# Mutational analysis of a minibinder against a *Haematospirillum* flagellar protein

The starting design was an 84-residue helical minibinder that laid its third and fourth helices against a largely helical surface of its target, a flagellar basal-body/hook protein C-terminal domain-containing protein from *Haematospirillum*. All structures described here, and every gain, loss or absence of change in binding, were computed rather than measured.

Target sequence, possibly a single domain: MSDISSIAASGMKAASIKAAVEATNIANIRSGAAMPEPGKSYDGYVAQEAVFTSQPGSGVVAGVRPVTPAFVATPGAGGVAQAAPNVDLASSILSLKTAETAYKASASLLDSEREQDRTLLDTVA

Starting binder: MSAAEILRRTAELYRSYLENGGVTPEARRTRRRLEEAAEEEVDDEFIRRIALAFLKAFADGRLSDEQAEIIIAALEEFAEDEED

This is the structural model for those sequences.
């Protein structure tokens, strides 16, 4: 696989991971918990974020890490604060759109590389 | 059912949420049908994941009006992209 094809494939994979992470955050936007007492852990959904690193000749590698802080305090019934997942809906939607765009761009690049590779496949390593 | 139609009908669920001030029994039934359609009939993993996420978020029924409006706009944009 050429460097361009490898970079395009890694871009598609990275975009897929980002979309999966952000879609899961959206799906769980209301999956919070009671405010943790001091010294106790938060028991609700912890939002995730994709982390990208570029690698020479290989393109982009995606990892996943928890969002910090894990929760935000929100008003609850009777004025009792509740812990909501740290999900920014507008940011997550923008990330989904950006991931879709990146996925389609990488797929288009891969298609173009395949057209070029057909003419070169027989003669050069 | 096409991916564009599923996304558009999901936006209609959120519009119904705004109009009714909550999730009606009919909307809950429609959500389940749309989830099944997305799982069974949408081949594009990317679009399927997006539709299911918004359908799951709808089930909670505690989104603010602003959040629902943001989601409606996003779903309609994704639906337009799928029609091209």
């Amino acid at each position: 696989m050429s460097d361009i094809s490898s970079i395009a494939a890694s871009g598609m994979k990275a975009a897929s991971i980002k979309a999966a992470v952000e879609a899961t955050n959206i799906a769980n936007i209301r999956s919070g918990a009671a405010m943790p007492e001091p010294g106790k852990s938060y028991d609700g959904y912890v939002a995730q974020e994709a982390v990208f690193t570029s690698q020479p000749g290989s393109g982009v590698v995606a990892g996943v890490r928890p969002v910090t802080p894990a929760f935000v305090a929100t008003p609850g019934a009777g004025g009792v604060a509740q812990a909501a997942p740290n999900v920014d809906l507008a940011s997550s939607i923008l990330s989904l759109k950006t991931a879709e765009t990146a996925y389609k761009a990488s797929a288009s690049l891969l298609d173009s590389e395949r057209e070029q590779d057909r003419t070169l496949l027989d003669t050069v390593a | 059912m096409s991916a564009a139609e599923i996304l558009r009908r999901t936006a209609e669920l959120y519009r119904s949420y705004l109009e009714n001030g909550g999730v009606t029994p009919e909307a809950r039934r429609t959500r389940r049908r749309l989830e099944e359609a997305a799982e069974e009939e949408v081949d594009d993993e990317f679009i399927r994941r997006i539709a299911l996420a918004f359908l799951k978020a709808f089930a909670d029924g505690r989104l603010s009006d602003e959040q629902a409006e943001i989601i409606i706009a996003a779903l309609e944009e994704f639906a337009e992209d799928e029609e091209d």

On binder helix 3, Phe46 lay against target Ala19, Ala99, Glu100 and Tyr103, while Ala53 met Ala23. The following loop rested on target Arg30, and helix 4 covered Leu89, Ile93 and Leu96, with binder Asp81 forming a salt bridge to Lys97. Each mutant was built from the best design so far, the incumbent, and compared with it. All mutations refer to the binder.

## The two helices and their connecting loop

Under I70Y/F78N/E82D, the interface was predicted to become far weaker, and no reliable pose emerged. Binder Ile70 had touched target Leu89, Phe78 had covered Leu96, Lys97 and Glu100, and Glu82 had sat near the like-charged Glu100. Crowding by tyrosine or loss of the phenylalanine's nonpolar surface might have been responsible, but the mutations were not separated.

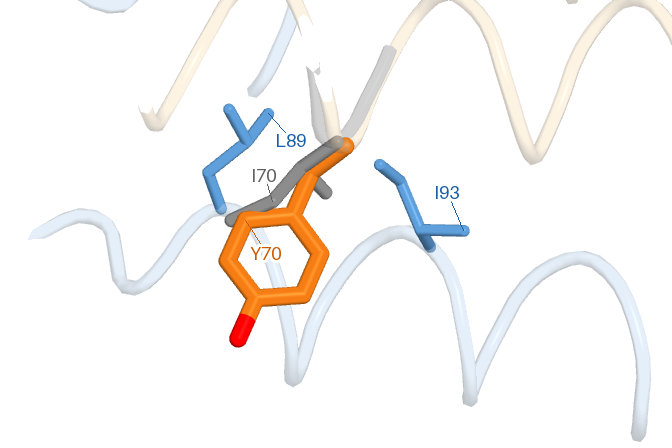
I70Y laid onto the earlier pose near Leu89 and Ile93, with the old side chain gray, the new one orange and target residues blue. Dashes in these pictures mark polar contacts in a single prediction; the text counts only contacts that most of the models share.

The binder bearing D60Q was predicted to engage the target more tightly, and became the incumbent. In the loop, Asp60 had simply rested against target Arg30. Gln60 kept that contact and added hydrogen bonds to Ser31 and the backbone of Ala27 and Arg30. Its longer reach and ability to donate hydrogen bonds plausibly explained the gain.

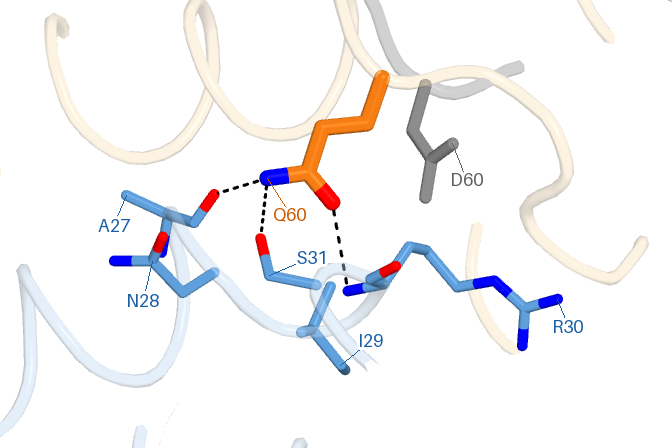
D60Q beside target residues Ala27 to Ser31.

With F46E/E69A, the modelled grip was far worse, leaving no credible pose. Binder Phe46 had occupied a patch formed by target Ala15, Ser16, Ala19, Ala99, Glu100 and Tyr103, whereas Glu69 on helix 4 had no steady contact. Replacing the ring with a carboxylate beside Glu100 was the likelier cause, although it was not tested alone.

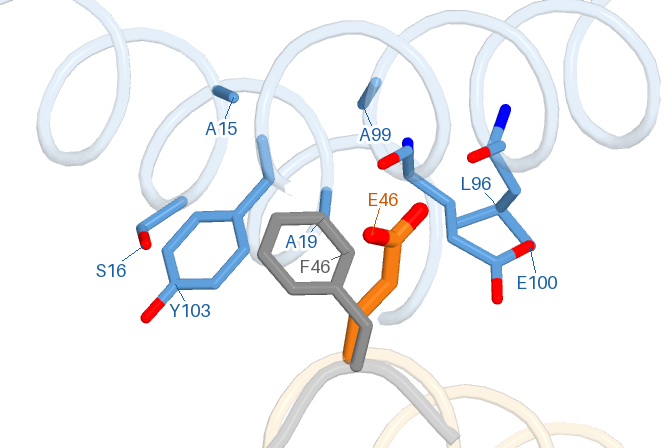
F46E laid onto the earlier pose near target Ala19, Glu100 and Tyr103.

In the screen, A53L/A74K/F78M was predicted to weaken binding greatly, and the binder could not be placed with confidence. Binder Ala53 had met target Ala23, Ala74 had met Ile93, and Phe78 had leaned on Lys97. Leucine may have crowded a close approach between helices, or lysine may have brought charge onto a nonpolar patch.

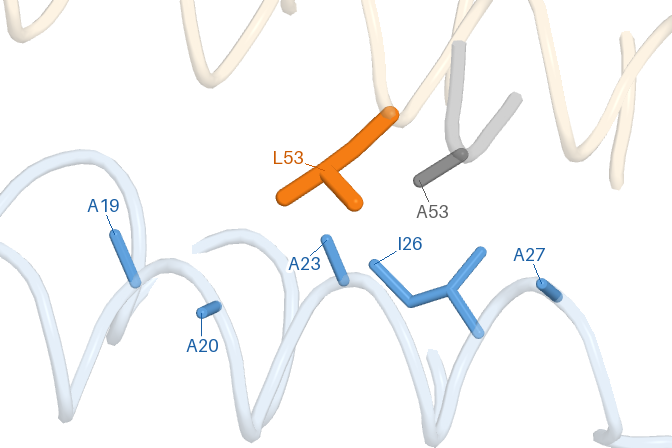
A53L near target Ala19, Ala20, Ala23, Ile26 and Ala27.

Under A53S/Q60E, the predicted interface became much weaker, again without a dependable pose. Serine put a hydroxyl where binder Ala53 had faced target Ala23, and glutamate could not donate the hydrogen bonds that Gln60 had made to the target backbone. Since the starting design had docked with Asp60, negative charge alone seemed an incomplete explanation.

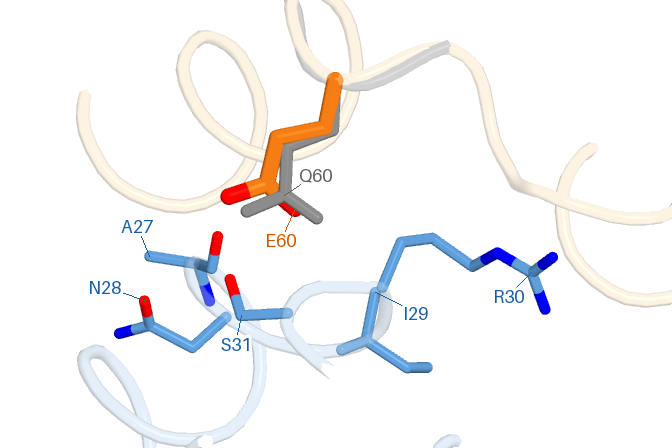
Q60E laid onto the earlier pose beside target Ala27 to Ser31.

The binder bearing D44N/S64A/A74L was predicted to engage the target far more tightly, and all three mutations were carried forward. Two loop positions acquired contacts: Asn44 packed against and hydrogen-bonded to target Tyr103, and Ala64 met Arg30. Leu74 offered Ile93 a larger nonpolar side chain. The pose also shifted, bringing binder Glu45, Arg49 and the Phe46 backbone to target Ser16, while Arg49 and Ala53 left Ala23 and Phe54 left Ile26. No single mutation could be credited.

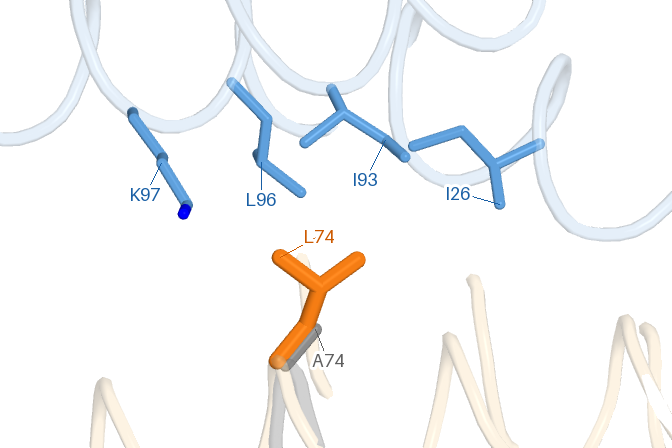
A74L near target Ile26, Ile93, Leu96 and Lys97, with the old binder laid onto the new pose.

With I50L/A64L, the predicted grip was about the same, and the incumbent stood. On binder helix 3, Leu50 traded the isoleucine's contacts with target Ala19 and Ala23 for Leu96, while Leu64 stayed on Arg30. Nonpolar contact appeared to be mostly redistributed.

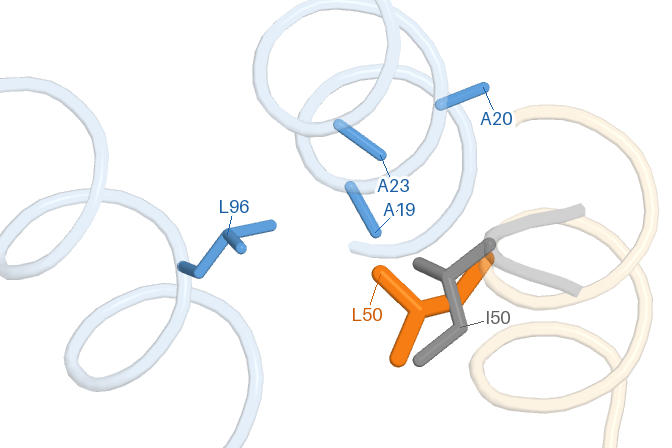
I50L among target Ala19, Ala20, Ala23 and Leu96.

A57S/Q67I was predicted to strengthen binding, and this mutant became the incumbent. Binder Ala57 had only grazed target Ala27 and Asn28, whereas Ser57 hydrogen-bonded to Asn28. On helix 4, Ile67 gave up the glutamine's hydrogen bonds to the Ile26 and Ala27 backbone, but kept Ile29 and reached Leu89, both suitable partners for an aliphatic side chain. Binder Ala53 also met Ala20 and the Arg62 backbone bonded to Ser31, while Ala64 left Arg30. Either mutation, or both, could have supplied the gain.

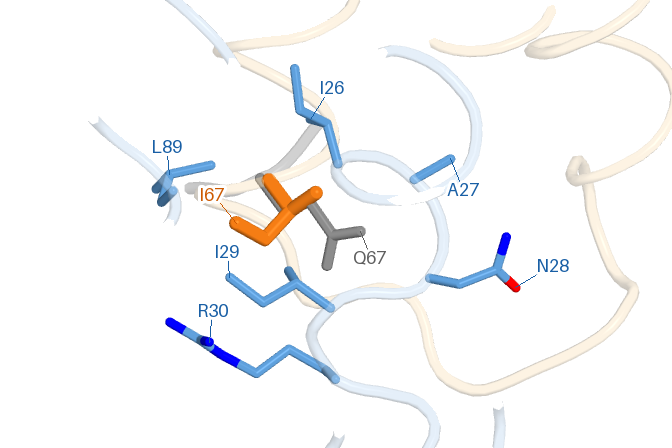
Q67I beside target Ile26 to Arg30 and Leu89.

## The rim and the Arg30 region

Under L18I/D81E, the computed interface became neither stronger nor weaker, so the incumbent remained. Position 18, on binder helix 1, had no steady target contact in either form. Glu81 reached a salt bridge with target Lys104 but lost the aspartate's packing against Glu100 while staying near its negative charge, which may have offset any benefit.

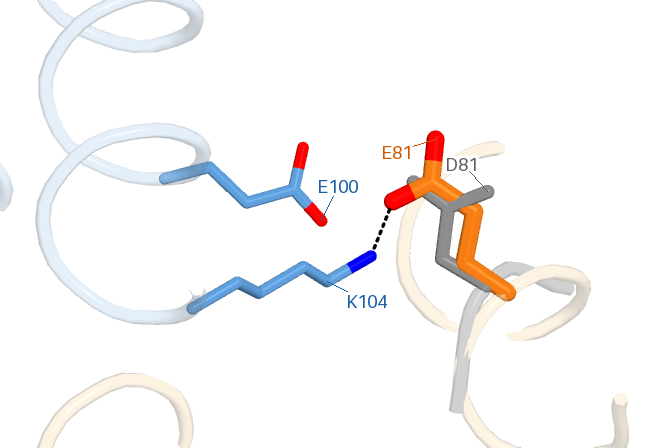
D81E beside target Glu100 and Lys104.

The binder bearing E45F/F54L/I71M was predicted to engage the target far less tightly. Binder Glu45 had lain against target Lys13 and Ser16, whereas Phe45 made only a backbone hydrogen bond to Tyr103. Leu54 kept Ala23 but lost Ala27, and Met71 moved from Ala27 to Ile26. Binder Leu74 and Asp81 also left Ile93 and Glu100, suggesting that helix 4 sat less well despite new contacts near the loop.

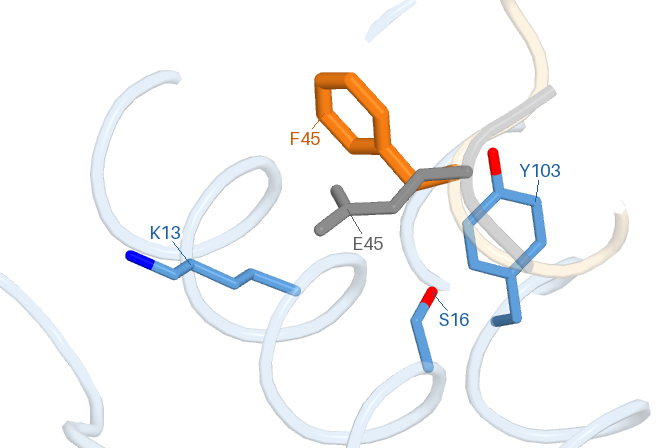
E45F near target Lys13, Ser16 and Tyr103.

With R62Q/I71T, the modelled grip was about the same, and neither mutation was kept. In the binder loop, Gln62 retained the backbone hydrogen bond to target Ser31 and exchanged packing on Arg30 for a bond to the Gly32 backbone. Thr71 left Ala27 and only brushed Ile26. Binder Ala64 and Ile67 took up the vacated contacts, perhaps compensating.

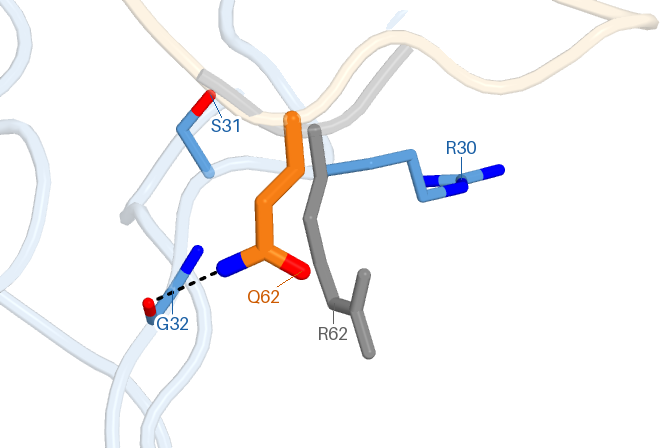
R62Q beside target Arg30, Ser31 and Gly32.

## The start of helix 3 and the face of helix 4

In the screen, F46W/E66I/E77Q was predicted to weaken binding. Binder Trp46 occupied much the same patch as phenylalanine, gaining packing on target Ser16 and losing Ala99. On helix 4, Ile66 abolished the salt bridge to Arg30, and Gln77 reduced the one with Lys97 to a hydrogen bond. Either the lost charge pairing or the bulkier ring could have been costly.

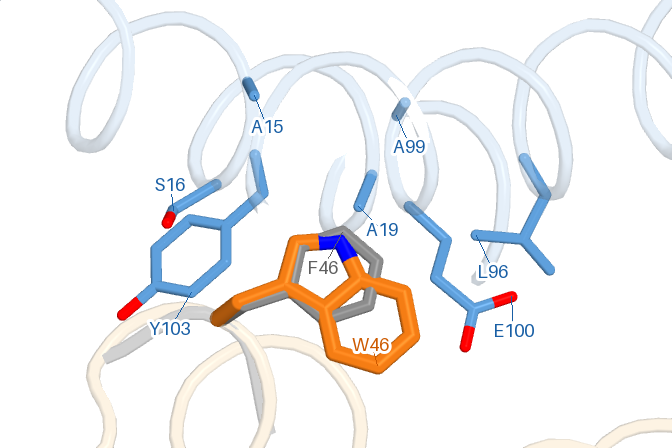
F46W near target Ser16, Ala19, Ala99, Glu100 and Tyr103.

Under F46L, the predicted interface became neither stronger nor weaker, and Phe46 was retained. Leucine lost target Ala19 and Ala99 but still packed against Glu100 and Tyr103 and kept the backbone hydrogen bond to Ser16. A moderately large nonpolar side chain apparently sufficed.

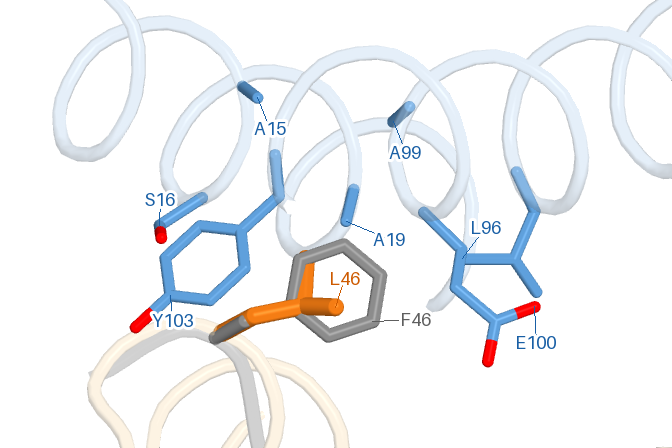
F46L near target Ala19, Ala99, Glu100 and Tyr103.

The binder bearing R49Q was predicted to engage the target about as tightly as the incumbent, which stood. Binder Arg49 had packed on target Ser16 and Ile17, close to the like-charged Lys13. Glutamine removed that charge but also lost Ile17, and the effects may have cancelled.

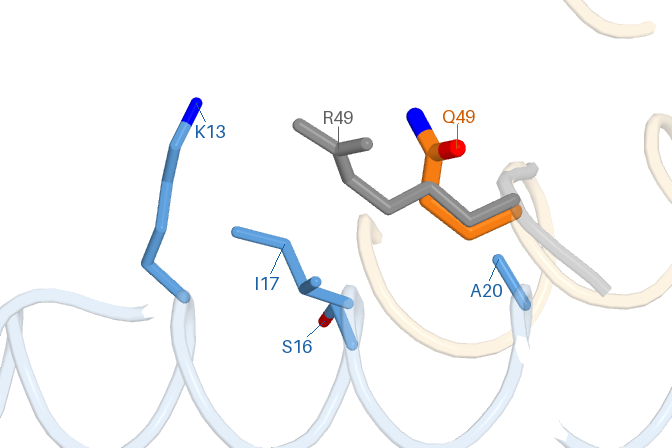
R49Q near target Lys13, Ser16, Ile17 and Ala20.

With R49K, the computed grip was likewise about the same, and Arg49 stayed. Lysine kept both target Ser16 and Ile17 without the close approach to Lys13. That this brought no gain suggested the repulsion had mattered little.

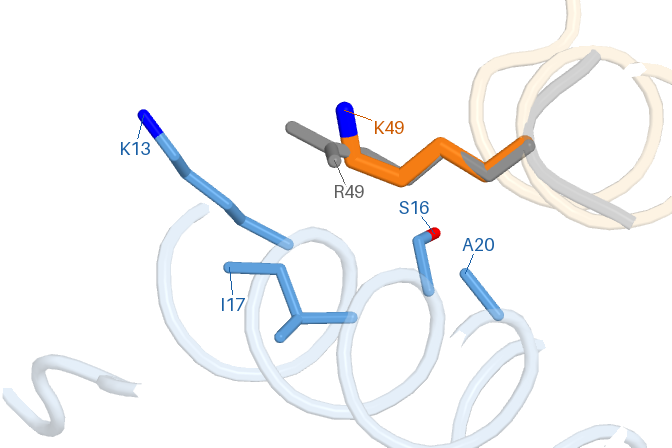
R49K near target Lys13, Ser16, Ile17 and Ala20.

E45N was predicted to leave binding essentially unchanged, and was not adopted. Where binder Glu45 had packed on target Lys13 and Ser16, the shorter asparagine only skimmed them and Tyr103. Binder Phe46 gained packing on Ala15 and Ser16, and Leu74 on Leu96. The glutamate's charge therefore seemed dispensable.

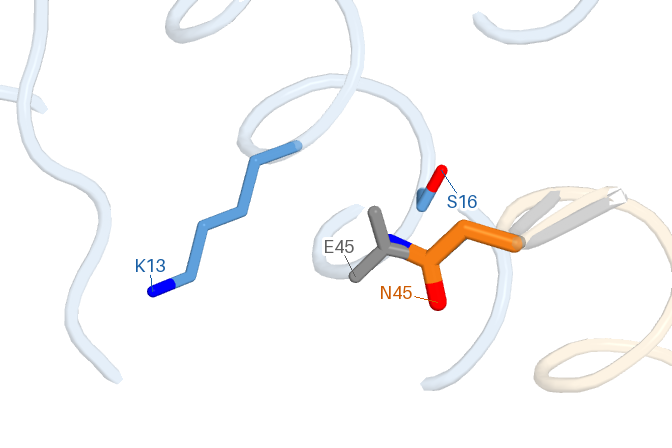
E45N beside target Lys13 and Ser16.

Under L74N/E77Q, the modelled interface stayed about as strong, and the incumbent remained. Binder Asn74 touched target Leu96 instead of Ile93, and Gln77 lost the Lys97 salt bridge without replacing it. New packing of binder Ile67 and Ile71 on Ile26 may have compensated. This tolerance argued against crediting the earlier large gain to Leu74 alone, or blaming the earlier loss on Gln77 alone.

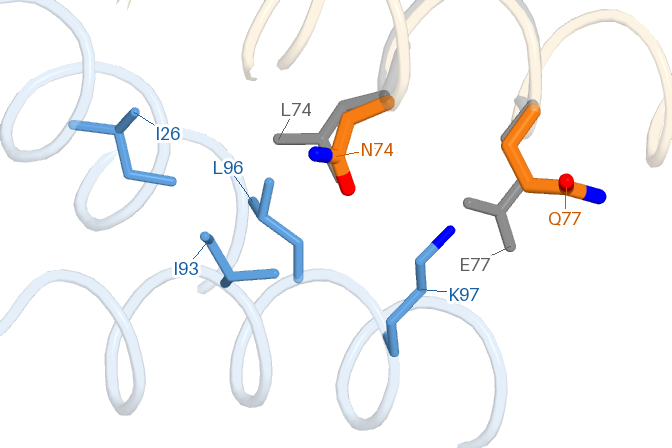
L74N/E77Q near target Ile26, Ile93, Leu96 and Lys97.

The binder bearing F46G was predicted to engage the target far less tightly. Glycine gave up the packing on target Ala19, Ala99, Glu100 and Tyr103, and its backbone bonded to Tyr103 instead of Ser16. New contacts from neighbours, including binder Arg49 with Ser16, did not compensate. The emptied patch probably explained the loss, although glycine may also have loosened the helix.

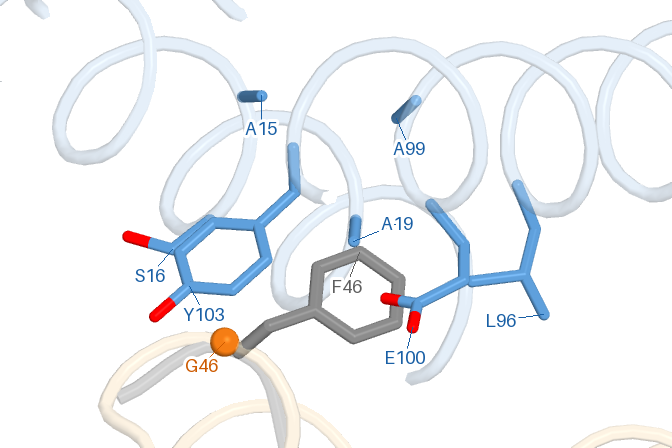
F46G near target Ser16, Ala19, Ala99, Glu100 and Tyr103.

## The interface as a whole

The best design carried D44N/A57S/D60Q/S64A/Q67I/A74L. It was predicted to bind far better than the starting design, with a confidently modelled interface.

Final binder: MSAAEILRRTAELYRSYLENGGVTPEARRTRRRLEEAAEEEVDNEFIRRIALAFLKSFAQGRLADEIAEIIIALLEEFAEDEED

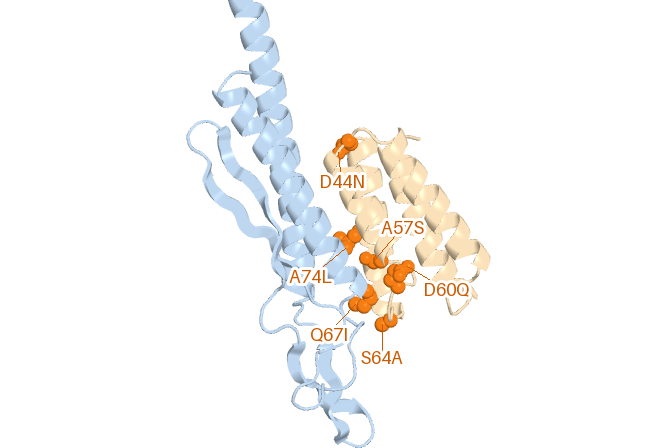
The final complex, with the target pale blue, the binder pale orange and side chains that differ from the start as orange spheres.

The predictions favored a substantial nonpolar side chain, phenylalanine or leucine, at binder position 46 against target Glu100 and Tyr103. They favored a hydrophobic face of Ile50, Phe54, Ile67, Ile70 and Phe78 over target Ala19, Ala23, Ala27, Ile29, Leu89, Ile93 and Leu96, with a small alanine at 53, although most of these positions were varied only in combination.

Around that core, the favored designs placed neutral hydrogen-bonding groups: Asn44 at target Tyr103 and Ser57 at Asn28. Gln60 helped when introduced, but had no steady contact in the final pose. Binder Glu66 paired with target Arg30 and may be worth keeping, whereas positions 45, 49, 62, 74, 77 and 81 each tolerated some substitution.

The clearest thing to avoid, by these predictions, was stripping the side chain from position 46. Glutamate there, lysine at 74, and replacement of Ala53, Phe54, Ile70 or Phe78 also warranted caution, each having appeared only in combined mutants with far weaker predicted binding.